# Fitting a nanobody to the stress-response A/B barrel protein of Pyronema omphalodes

Target, a stress-response A/B barrel domain-containing protein: MPCTHVVLCKFPHLSSETFQTVLAGFNNLLHTSRKPDGSPYIISGKAGHENSPSSSAWTTDHGYTHGFIVEFSSKEDRDYYLLEDPLHAEFAVEFVRLVPEAGEGKGNVLVFDFEGV

Starting binder, a nanobody numbered sequentially along the chain: QVQLQESGGGLVQAGDSLRLSCAASGRTDSIYIMGWFRQAPGKEREFVAGILWRSGYTHYADFVKGRFTISRDNVKNTVYLQMNSLKPEDTAVYYCAAVLETKGGTITIFYFYWGQGTQVTVSS

A model of the two together, with the target as the first chain:
Amino acid sequence: MPCTHVVLCKFPHLSSETFQTVLAGFNNLLHTSRKPDGSPYIISGKAGHENSPSSSAWTTDHGYTHGFIVEFSSKEDRDYYLLEDPLHAEFAVEFVRLVPEAGEGKGNVLVFDFEGV
Amino acid sequence: QVQLQESGGGLVQAGDSLRLSCAASGRTDSIYIMGWFRQAPGKEREFVAGILWRSGYTHYADFVKGRFTISRDNVKNTVYLQMNSLKPEDTAVYYCAAVLETKGGTITIFYFYWGQGTQVTVSS
Repeated sequence: MPCTHVVLCKFPHLSSETFQTVLAGFNNLLHTSRKPDGSPYIISGKAGHENSPSSSAWTTDHGYTHGFIVEFSSKEDRDYYLLEDPLHAEFAVEFVRLVPEAGEGKGNVLVFDFEGV
Repeated sequence: QVQLQESGGGLVQAGDSLRLSCAASGRTDSIYIMGWFRQAPGKEREFVAGILWRSGYTHYADFVKGRFTISRDNVKNTVYLQMNSLKPEDTAVYYCAAVLETKGGTITIFYFYWGQGTQVTVSS
């Protein structure tokens, strides 16, 4: 079963310049991460700044400013990404340095995973 | 809340070894990643090493290659940095960092914490 990994971030003070650095790291991760046997396993990914519609019916971002999405063919591949992939681990820890708000213990990152159909 | 307490810093000579420790206390049931960063005077804080808590996978900055080893003790909720063959360029304040996850039904929230830092000084 395909697995979709969604990450939402509350970083209202993150500059566009710093986010481009984060995005470069994310894109490098997407293109270079491999299983131990050298095979690629990330199907696709996307990230960006919030772009909530102007109407009140659609202004329900709840303070989230940036999003990331990563697609896997299985939950096992998603689990490898989160628990074992050293490039992902580097990205996650380096993210704290690049985003000052992250280090304040405020619950700035929300993750929601679901099965694809 | 989580508190991070670093220890083991000090003044040593080039070529010496040091072992840093960082103990996590408080809400520690949810540690996802722990790691070490360092900051020399006038420089940005930079990544040194990280460890995925459950699997034990480790990752190191390129400048560390072969000299430093990160490890953890799951029972004590403590991460270690063994620093060998120290150079004057390694002089910095070393910070522990932690990423915690909290699961609530269908969502997971990550929390990010810094320790207070421990000074490492390597003289020529």

The structures and outcomes here are computed, not measured: every effect described rests on how a structure prediction model rates the interface.

## CDR3 along target residues 95 to 112

Q: Trial 1 makes one change to the starting design, the first parent sequence: F112->A, in CDR3. F112 packs against target F95, V96, A102 and V109, and its backbone hydrogen-bonds with the backbone of target G105. What does removing the ring do?

A: The change is predicted to weaken binding strongly, so the parent sequence stays. The model finds no reliable placement for A112, so its contacts can't be described. A likely reason is size: alanine is too small to fill the space the ring occupies among these mostly nonpolar residues.

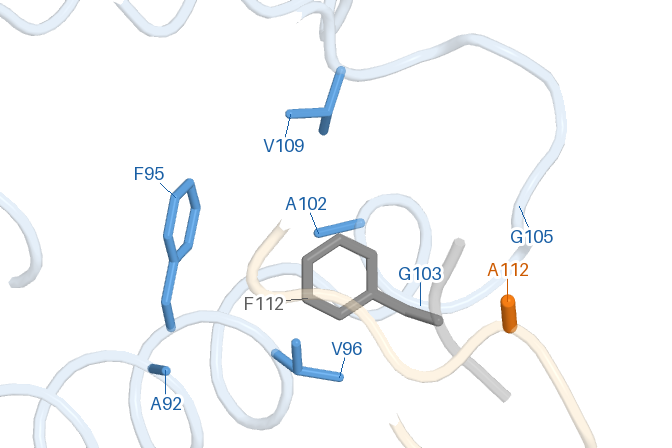
Close-up of F112->A near target A92, F95, V96, A102, G103, G105 and V109, with the old side chain gray, the new one orange and the target's residues blue. The close-ups each come from a single predicted structure, whose polar contacts are dashed; some don't hold up in repeat predictions, and the text doesn't count them.

Q: Trial 2 joins three CDR3 changes: V99->Y + F112->E + Y113->H. The binder's V99 has only marginal contact with target V96, F112 has the contacts described above, and Y113 rests on target G105. How does the set fare?

A: It is predicted to weaken binding strongly, and the parent sequence is unchanged. No trustworthy pose emerges. The three changes can't be separated here, but F112->E probably contributes, since it puts a negative charge where a nonpolar ring met nonpolar neighbors.

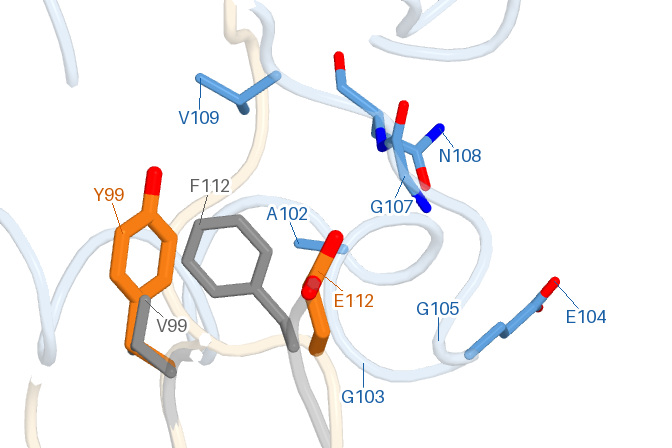
Close-up of V99->Y and F112->E, with the variant laid onto the earlier design's pose, near target A102, G103, E104, G105, G107, N108 and V109.

Q: Trial 3 is I107->L, also in CDR3. I107 packs against target L110 and F112. Does the shape of the side chain matter here?

A: The change is predicted to leave binding about the same, and the parent sequence stays. L107 touches the same two target residues. Leucine and isoleucine are equally nonpolar and nearly equal in size, which probably explains the small effect.

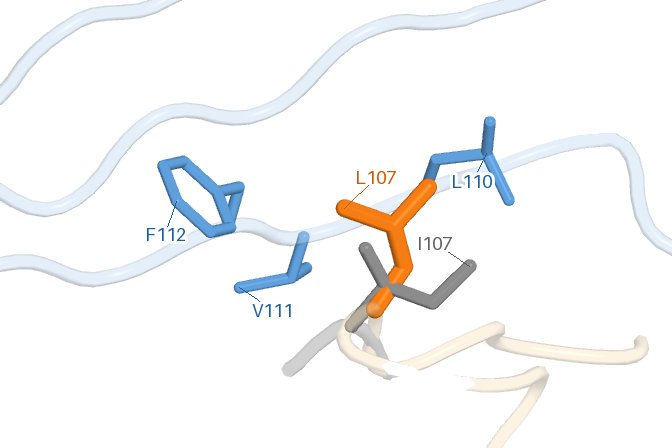
Close-up of I107->L near target L110, V111 and F112.

Q: Trial 4 is Y111->T. Y111, in CDR3, lies against target K106 and G107. What happens when a large aromatic residue gives way to a small polar one?

A: The change is predicted to strengthen binding, and Y111->T is carried into the parent sequence. T111 reaches target G105 as well as K106 and G107. The whole pose shifts: I33 gains target A92 and V96, while Y32 loses a hydrogen bond to the backbone of target L82. A smaller side chain may simply let the binder settle better over this loop.

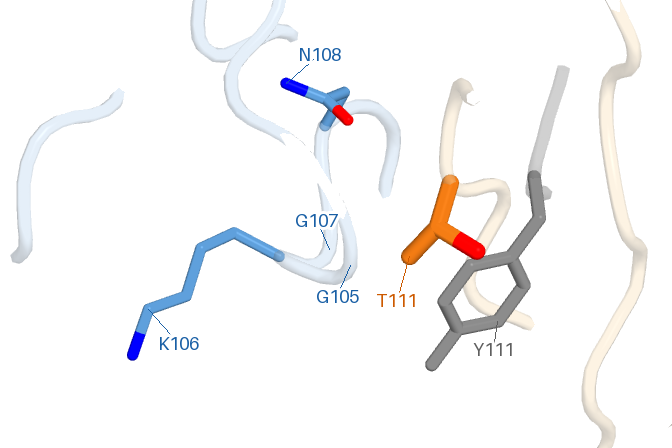
Close-up of Y111->T near target G105, K106, G107 and N108.

## CDR2 over the helix, and its neighbors

Q: Trial 5 is L52->Y, in CDR2. In the current parent sequence, L52 packs against target A89. Is a larger side chain with a hydroxyl an asset here?

A: It is predicted to weaken binding, so L52 stays. Yet Y52 gains contacts: it packs against target L82, L83, E84, D85 and A89, and hydrogen-bonds to H88 and to the backbones of D85 and A89. The local contacts therefore don't explain the result. The cost may lie in the tyrosine's bulk, as I33 and F37 each lose a target contact.

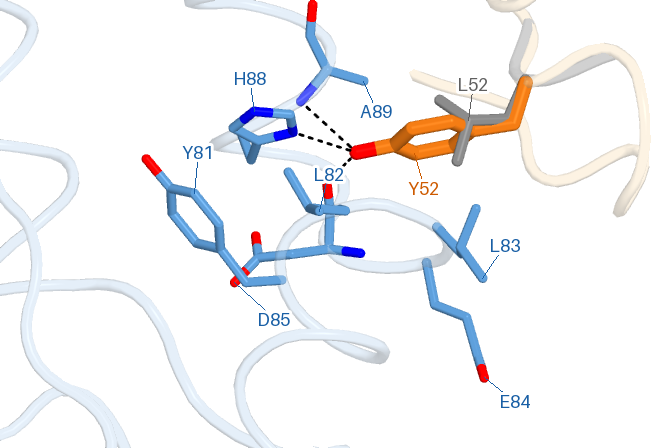
Close-up of L52->Y, with the old binder laid onto the new pose, near target Y81, L82, L83, E84, D85, H88 and A89.

Q: Trial 6 combines I33->A in CDR1 with F110->S + T111->R in CDR3. I33 packs against target A92 and V96. F110 packs against V109 and V111 and pairs by backbone with N108 and V109. T111 touches G105, K106 and G107. What is the joint effect?

A: The set is predicted to weaken binding strongly, and none of it is kept. The model offers no dependable pose. No single change can be blamed, though two of them strip away nonpolar bulk, and T111->R brings a positive charge close to target K106, which is also positive.

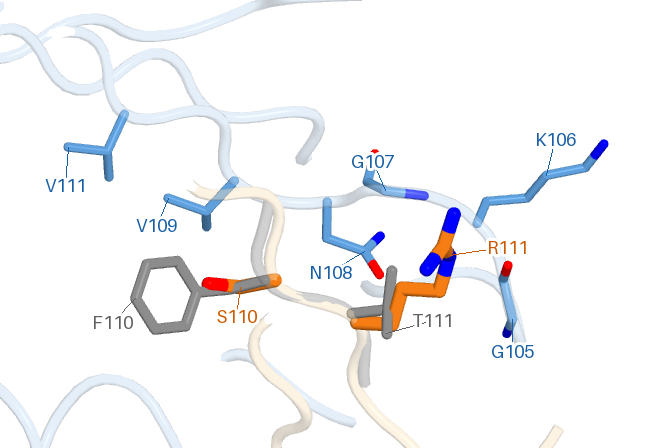
Close-up of F110->S and T111->R, with the variant laid onto the earlier design's pose, near target G105, K106, G107, N108, V109 and V111.

Q: Trial 7 changes one residue in each CDR: Y32->S + Y57->F + T108->H. Y32 has slight contact with target H88 and A92, Y57 packs against A89 and E90, and T108 pairs with V111, backbone to backbone. Can the interface absorb all three?

A: The set is predicted to weaken binding strongly, and the parent sequence stays. S32 has no steady contact with the target, F57 exchanges E90 for P86, and H108 keeps its backbone pairing. The lost aromatic bulk at 32 may matter, but the trial doesn't isolate it.

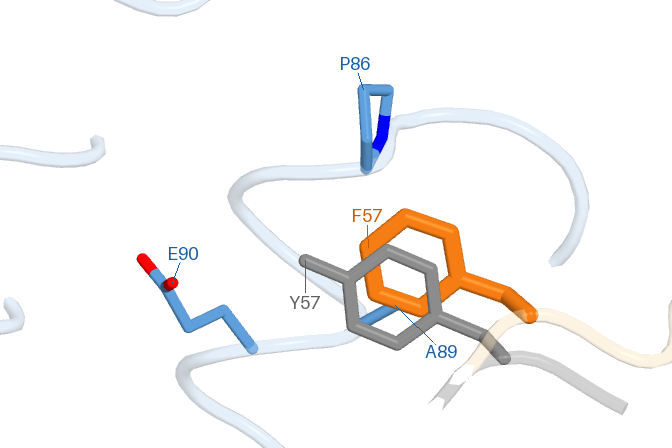
Close-up of Y57->F near target P86, A89 and E90.

Q: Trial 8 is T108->F alone. T108 is held by its backbone pairing with target V111. Does the side chain count?

A: The change is predicted to weaken binding, so T108 stays. The backbone pairing survives, so it can't account for the loss. Elsewhere, H59 gives up a hydrogen bond to target E94 and T106 its contact with target F112. Why a change at 108 brings this about isn't clear from the contacts.

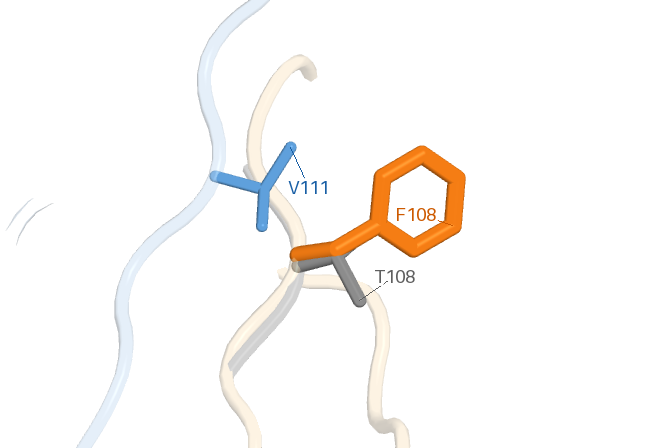
Close-up of T108->F near target V111.

Q: Trial 9 returns to CDR2 with L52->N. L52 packs against target A89. How does a compact polar residue compare?

A: It is predicted to strengthen binding, and L52->N joins Y111->T in the parent sequence. N52 hydrogen-bonds to the backbone of target A89, while Y32 and I33 now pack against target F95. Asparagine probably suits the site because it is polar without the bulk of tyrosine.

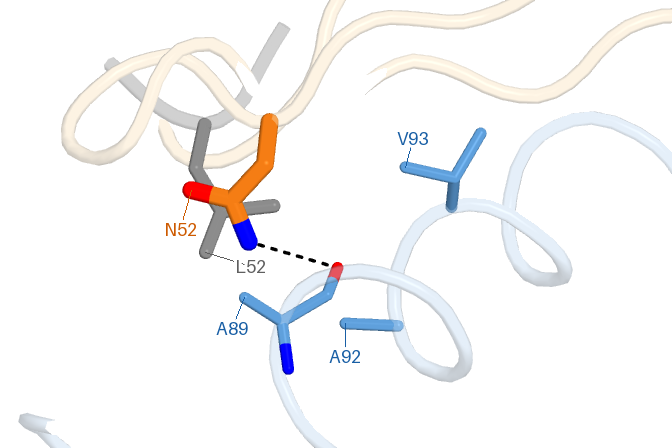
Close-up of L52->N near target A89, A92 and V93.

## Combined and single changes across the loops

Q: Trial 10 makes I33->M + N52->L + F112->D. I33 packs against target A92, V93 and F95, and N52 holds the backbone of A89. F112 packs against F11, F95, V99, A102, N108 and V109 of the target and pairs with the backbone of G105. What follows?

A: The set is predicted to weaken binding strongly, and the parent sequence is kept. The new residues have no reliable placement. Blame can't be divided, but a charged aspartate among so many nonpolar target residues is a plausible contributor.

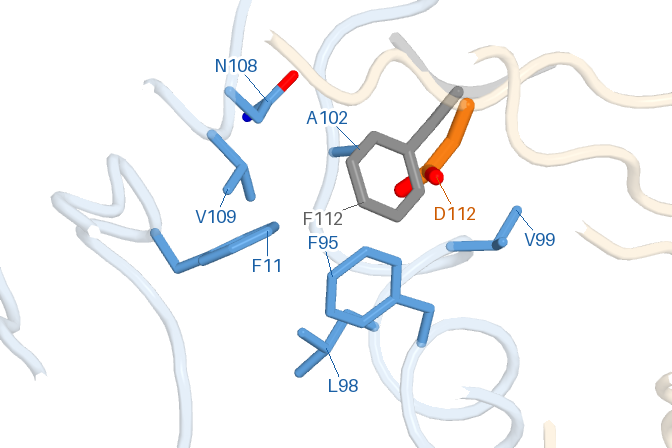
Close-up of F112->D, with the variant laid onto the earlier design's pose, near target F11, F95, L98, V99, A102, N108 and V109.

Q: Trial 11 is S55->V, in CDR2. S55 only grazes target A89. Does a nonpolar side chain gain anything?

A: Alone, the change is predicted to weaken binding, so S55 stays. V55 makes only faint contact with target L83, E84 and A89, while Y32, I33 and the binder's V99 all lose target F95. Those losses fit the result, though how position 55 causes them isn't evident.

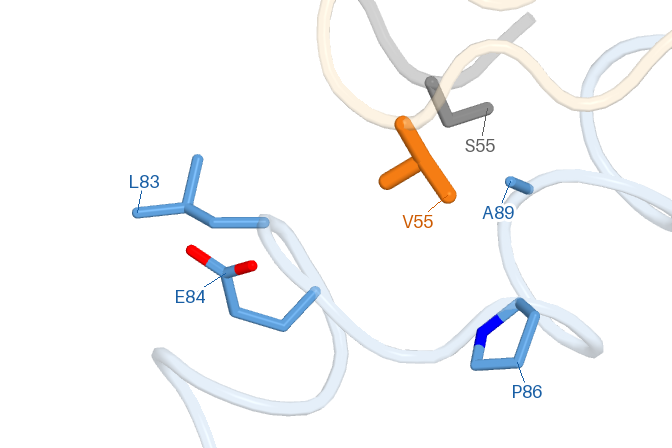
Close-up of S55->V near target L83, E84, P86 and A89.

Q: Trial 12 joins N52->F + I107->M + F110->D. N52 hydrogen-bonds to the backbone of target A89, and I107 packs against L110. F110 packs against F95, V109 and V111 and pairs by backbone with N108 and V109. How does this set do?

A: It is predicted to weaken binding strongly, and nothing is carried forward. No pose can be trusted. The changes aren't separated, but F110->D trades a nonpolar ring for a charge beside nonpolar target residues, a likely part of the problem.

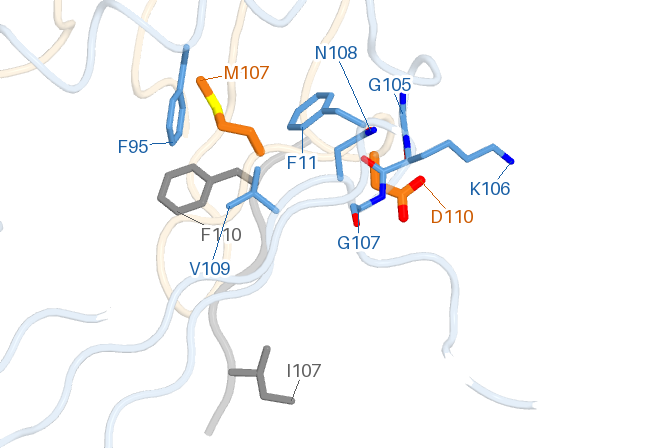
Close-up of I107->M and F110->D, with the variant laid onto the earlier design's pose, near target F11, F95, G105, K106, G107, N108 and V109.

Q: Trial 13 is I33->V, in CDR1. I33 packs against target A92, V93 and F95. Is the slightly shorter side chain enough?

A: Binding is predicted to be about the same, and the parent sequence keeps I33. V33 packs against target V96 instead. Both residues are nonpolar and similar in size, which probably makes them near equivalents here.

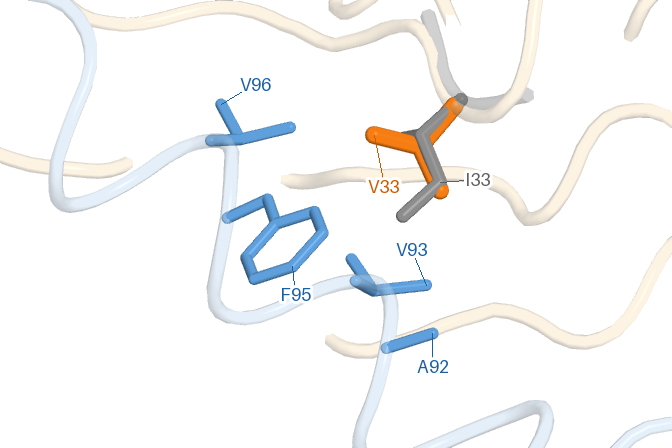
Close-up of I33->V near target A92, V93, F95 and V96.

Q: Trial 14 is T108->S. T108 still pairs with target V111 through its backbone. Will a smaller hydroxyl residue serve as well?

A: No: the change is predicted to weaken binding strongly, and T108 stays. S108 keeps the backbone pairing, while Y32 and I33 lose target F95 and F37 loses target V99. T106, T111 and F112 each gain a contact, so the contacts only partly explain so large an effect.

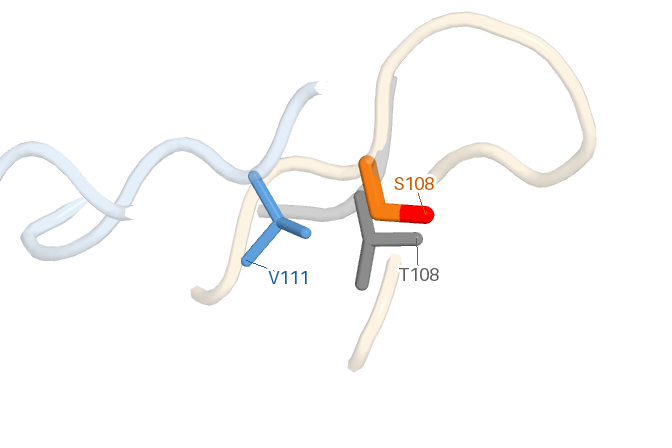
Close-up of T108->S near target V111.

Q: Trial 15 combines Y32->T, in CDR1, with G50->L, in CDR2, and F110->Y, in CDR3. Y32 packs against target A92 and F95, G50 lies just within reach of V93 and V96, and F110 has the contacts given in trial 12. What does the set do?

A: It is predicted to weaken binding strongly, and the parent sequence stays. The model gives no firm pose. The cause can't be assigned; one possibility is that leucine's added bulk at 50 crowds a close approach to the target.

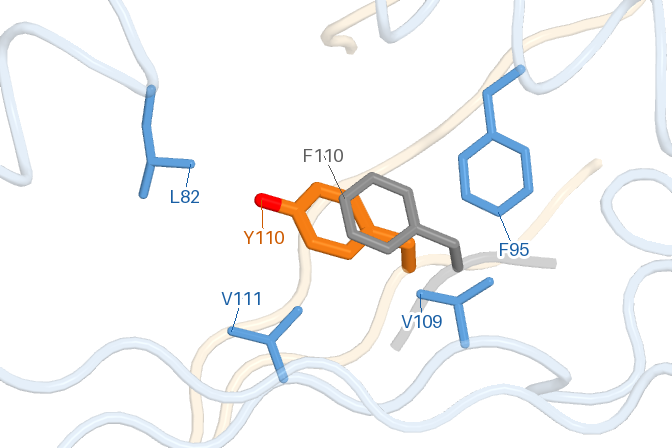
Close-up of F110->Y near target L82, F95, V109 and V111.

Q: Trial 16 is F112->I alone. F112 has the same contacts as in trial 10. Is a nonpolar side chain sufficient without the ring?

A: The change is predicted to weaken binding strongly, so F112 stays. I112 has no confident placement. Since isoleucine is nonpolar too, the ring's size and aromatic character are probably what this site needs.

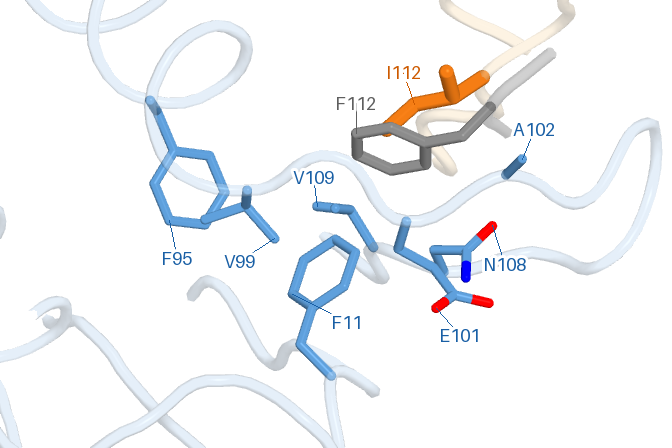
Close-up of F112->I near target F11, F95, V99, E101, A102, N108 and V109.

Q: Trial 17 is T111->V. T111 packs against target G105 and K106. Valine is close to threonine in size but lacks the hydroxyl. Does that matter?

A: The change is predicted to weaken binding strongly, and T111 stays. V111 keeps G105 but loses K106, and Y32 and I33 lose target F95. With size nearly matched, the lost polarity is the likelier reason.

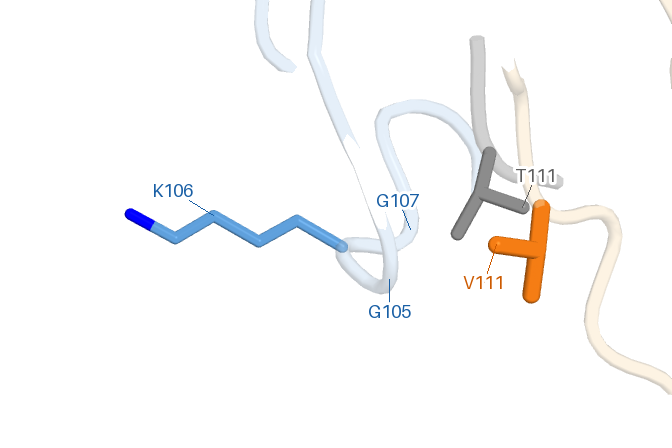
Close-up of T111->V near target G105, K106 and G107.

Q: Trial 18 makes I33->V + S55->V + V99->L. I33 packs against target A92, V93 and F95, S55 grazes A89, and the binder's V99 packs against F95. How do they act together?

A: The set is predicted to strengthen binding, and all three changes enter the parent sequence. V33 packs against target A92, V93 and V96, V55 now packs properly against A89, and L99 meets V96. I33->V alone is neutral and S55->V alone is unfavorable, so the gain may come from V99->L or from the combination; no trial separates these.

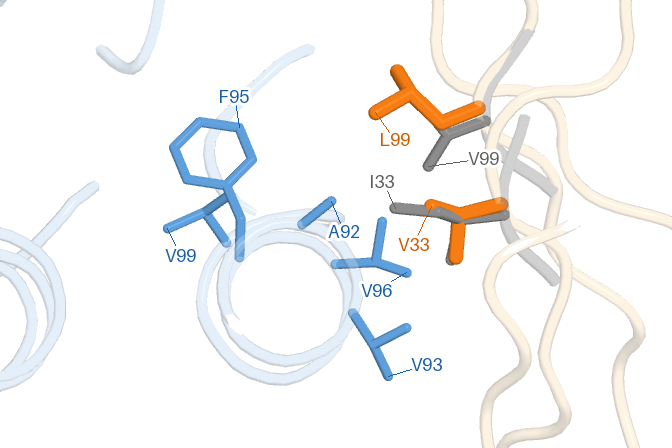
Close-up of I33->V and V99->L near target A92, V93, F95, V96 and V99.

## The best design and what this target wants

The best design carries I33->V, L52->N, S55->V, V99->L and Y111->T, and is predicted to bind far more strongly than the start: QVQLQESGGGLVQAGDSLRLSCAASGRTDSIYVMGWFRQAPGKEREFVAGINWRVGYTHYADFVKGRFTISRDNVKNTVYLQMNSLKPEDTAVYYCAALLETKGGTITIFTFYWGQGTQVTVSS

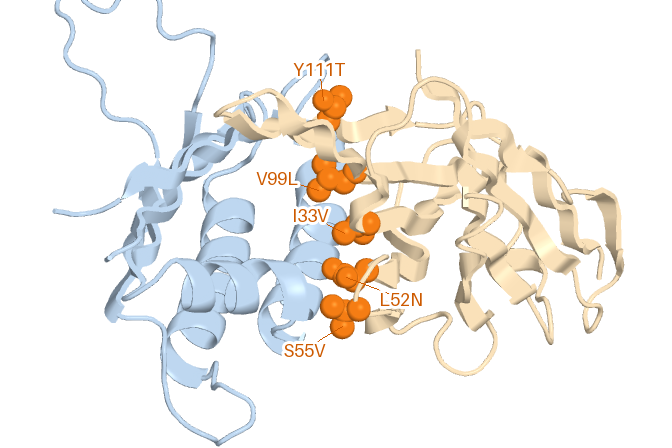
The whole final complex, with the target pale blue, the binder pale orange, and the side chains that differ from the start shown as orange spheres.

The predictions favor a binder that keeps F112 against target F11, F95, V96 and N108. This is the firmest lesson: alanine and isoleucine each fail alone, and both sets with an acidic residue there fail too. F110 also looks worth keeping beside V109 and V111, though it is only ever changed in company.

Position 111, facing target K106 and G107, favors a small polar residue: threonine is predicted to do better than bulky tyrosine or nonpolar valine. Position 52, by target A89, likewise favors compact, polar asparagine over leucine or tyrosine. T108 is best left alone, since phenylalanine and serine both weaken predicted binding even with the backbone pairing intact.

Positions 33 and 107 want nonpolar side chains and accept close relatives. Leucine at 99 and valine at 55 are favored only as part of their set, and valine at 55 is unfavorable by itself. What to avoid is charge or lost bulk at 112, excess bulk at 52 and 111, and the assumption that more contacts mean a better prediction.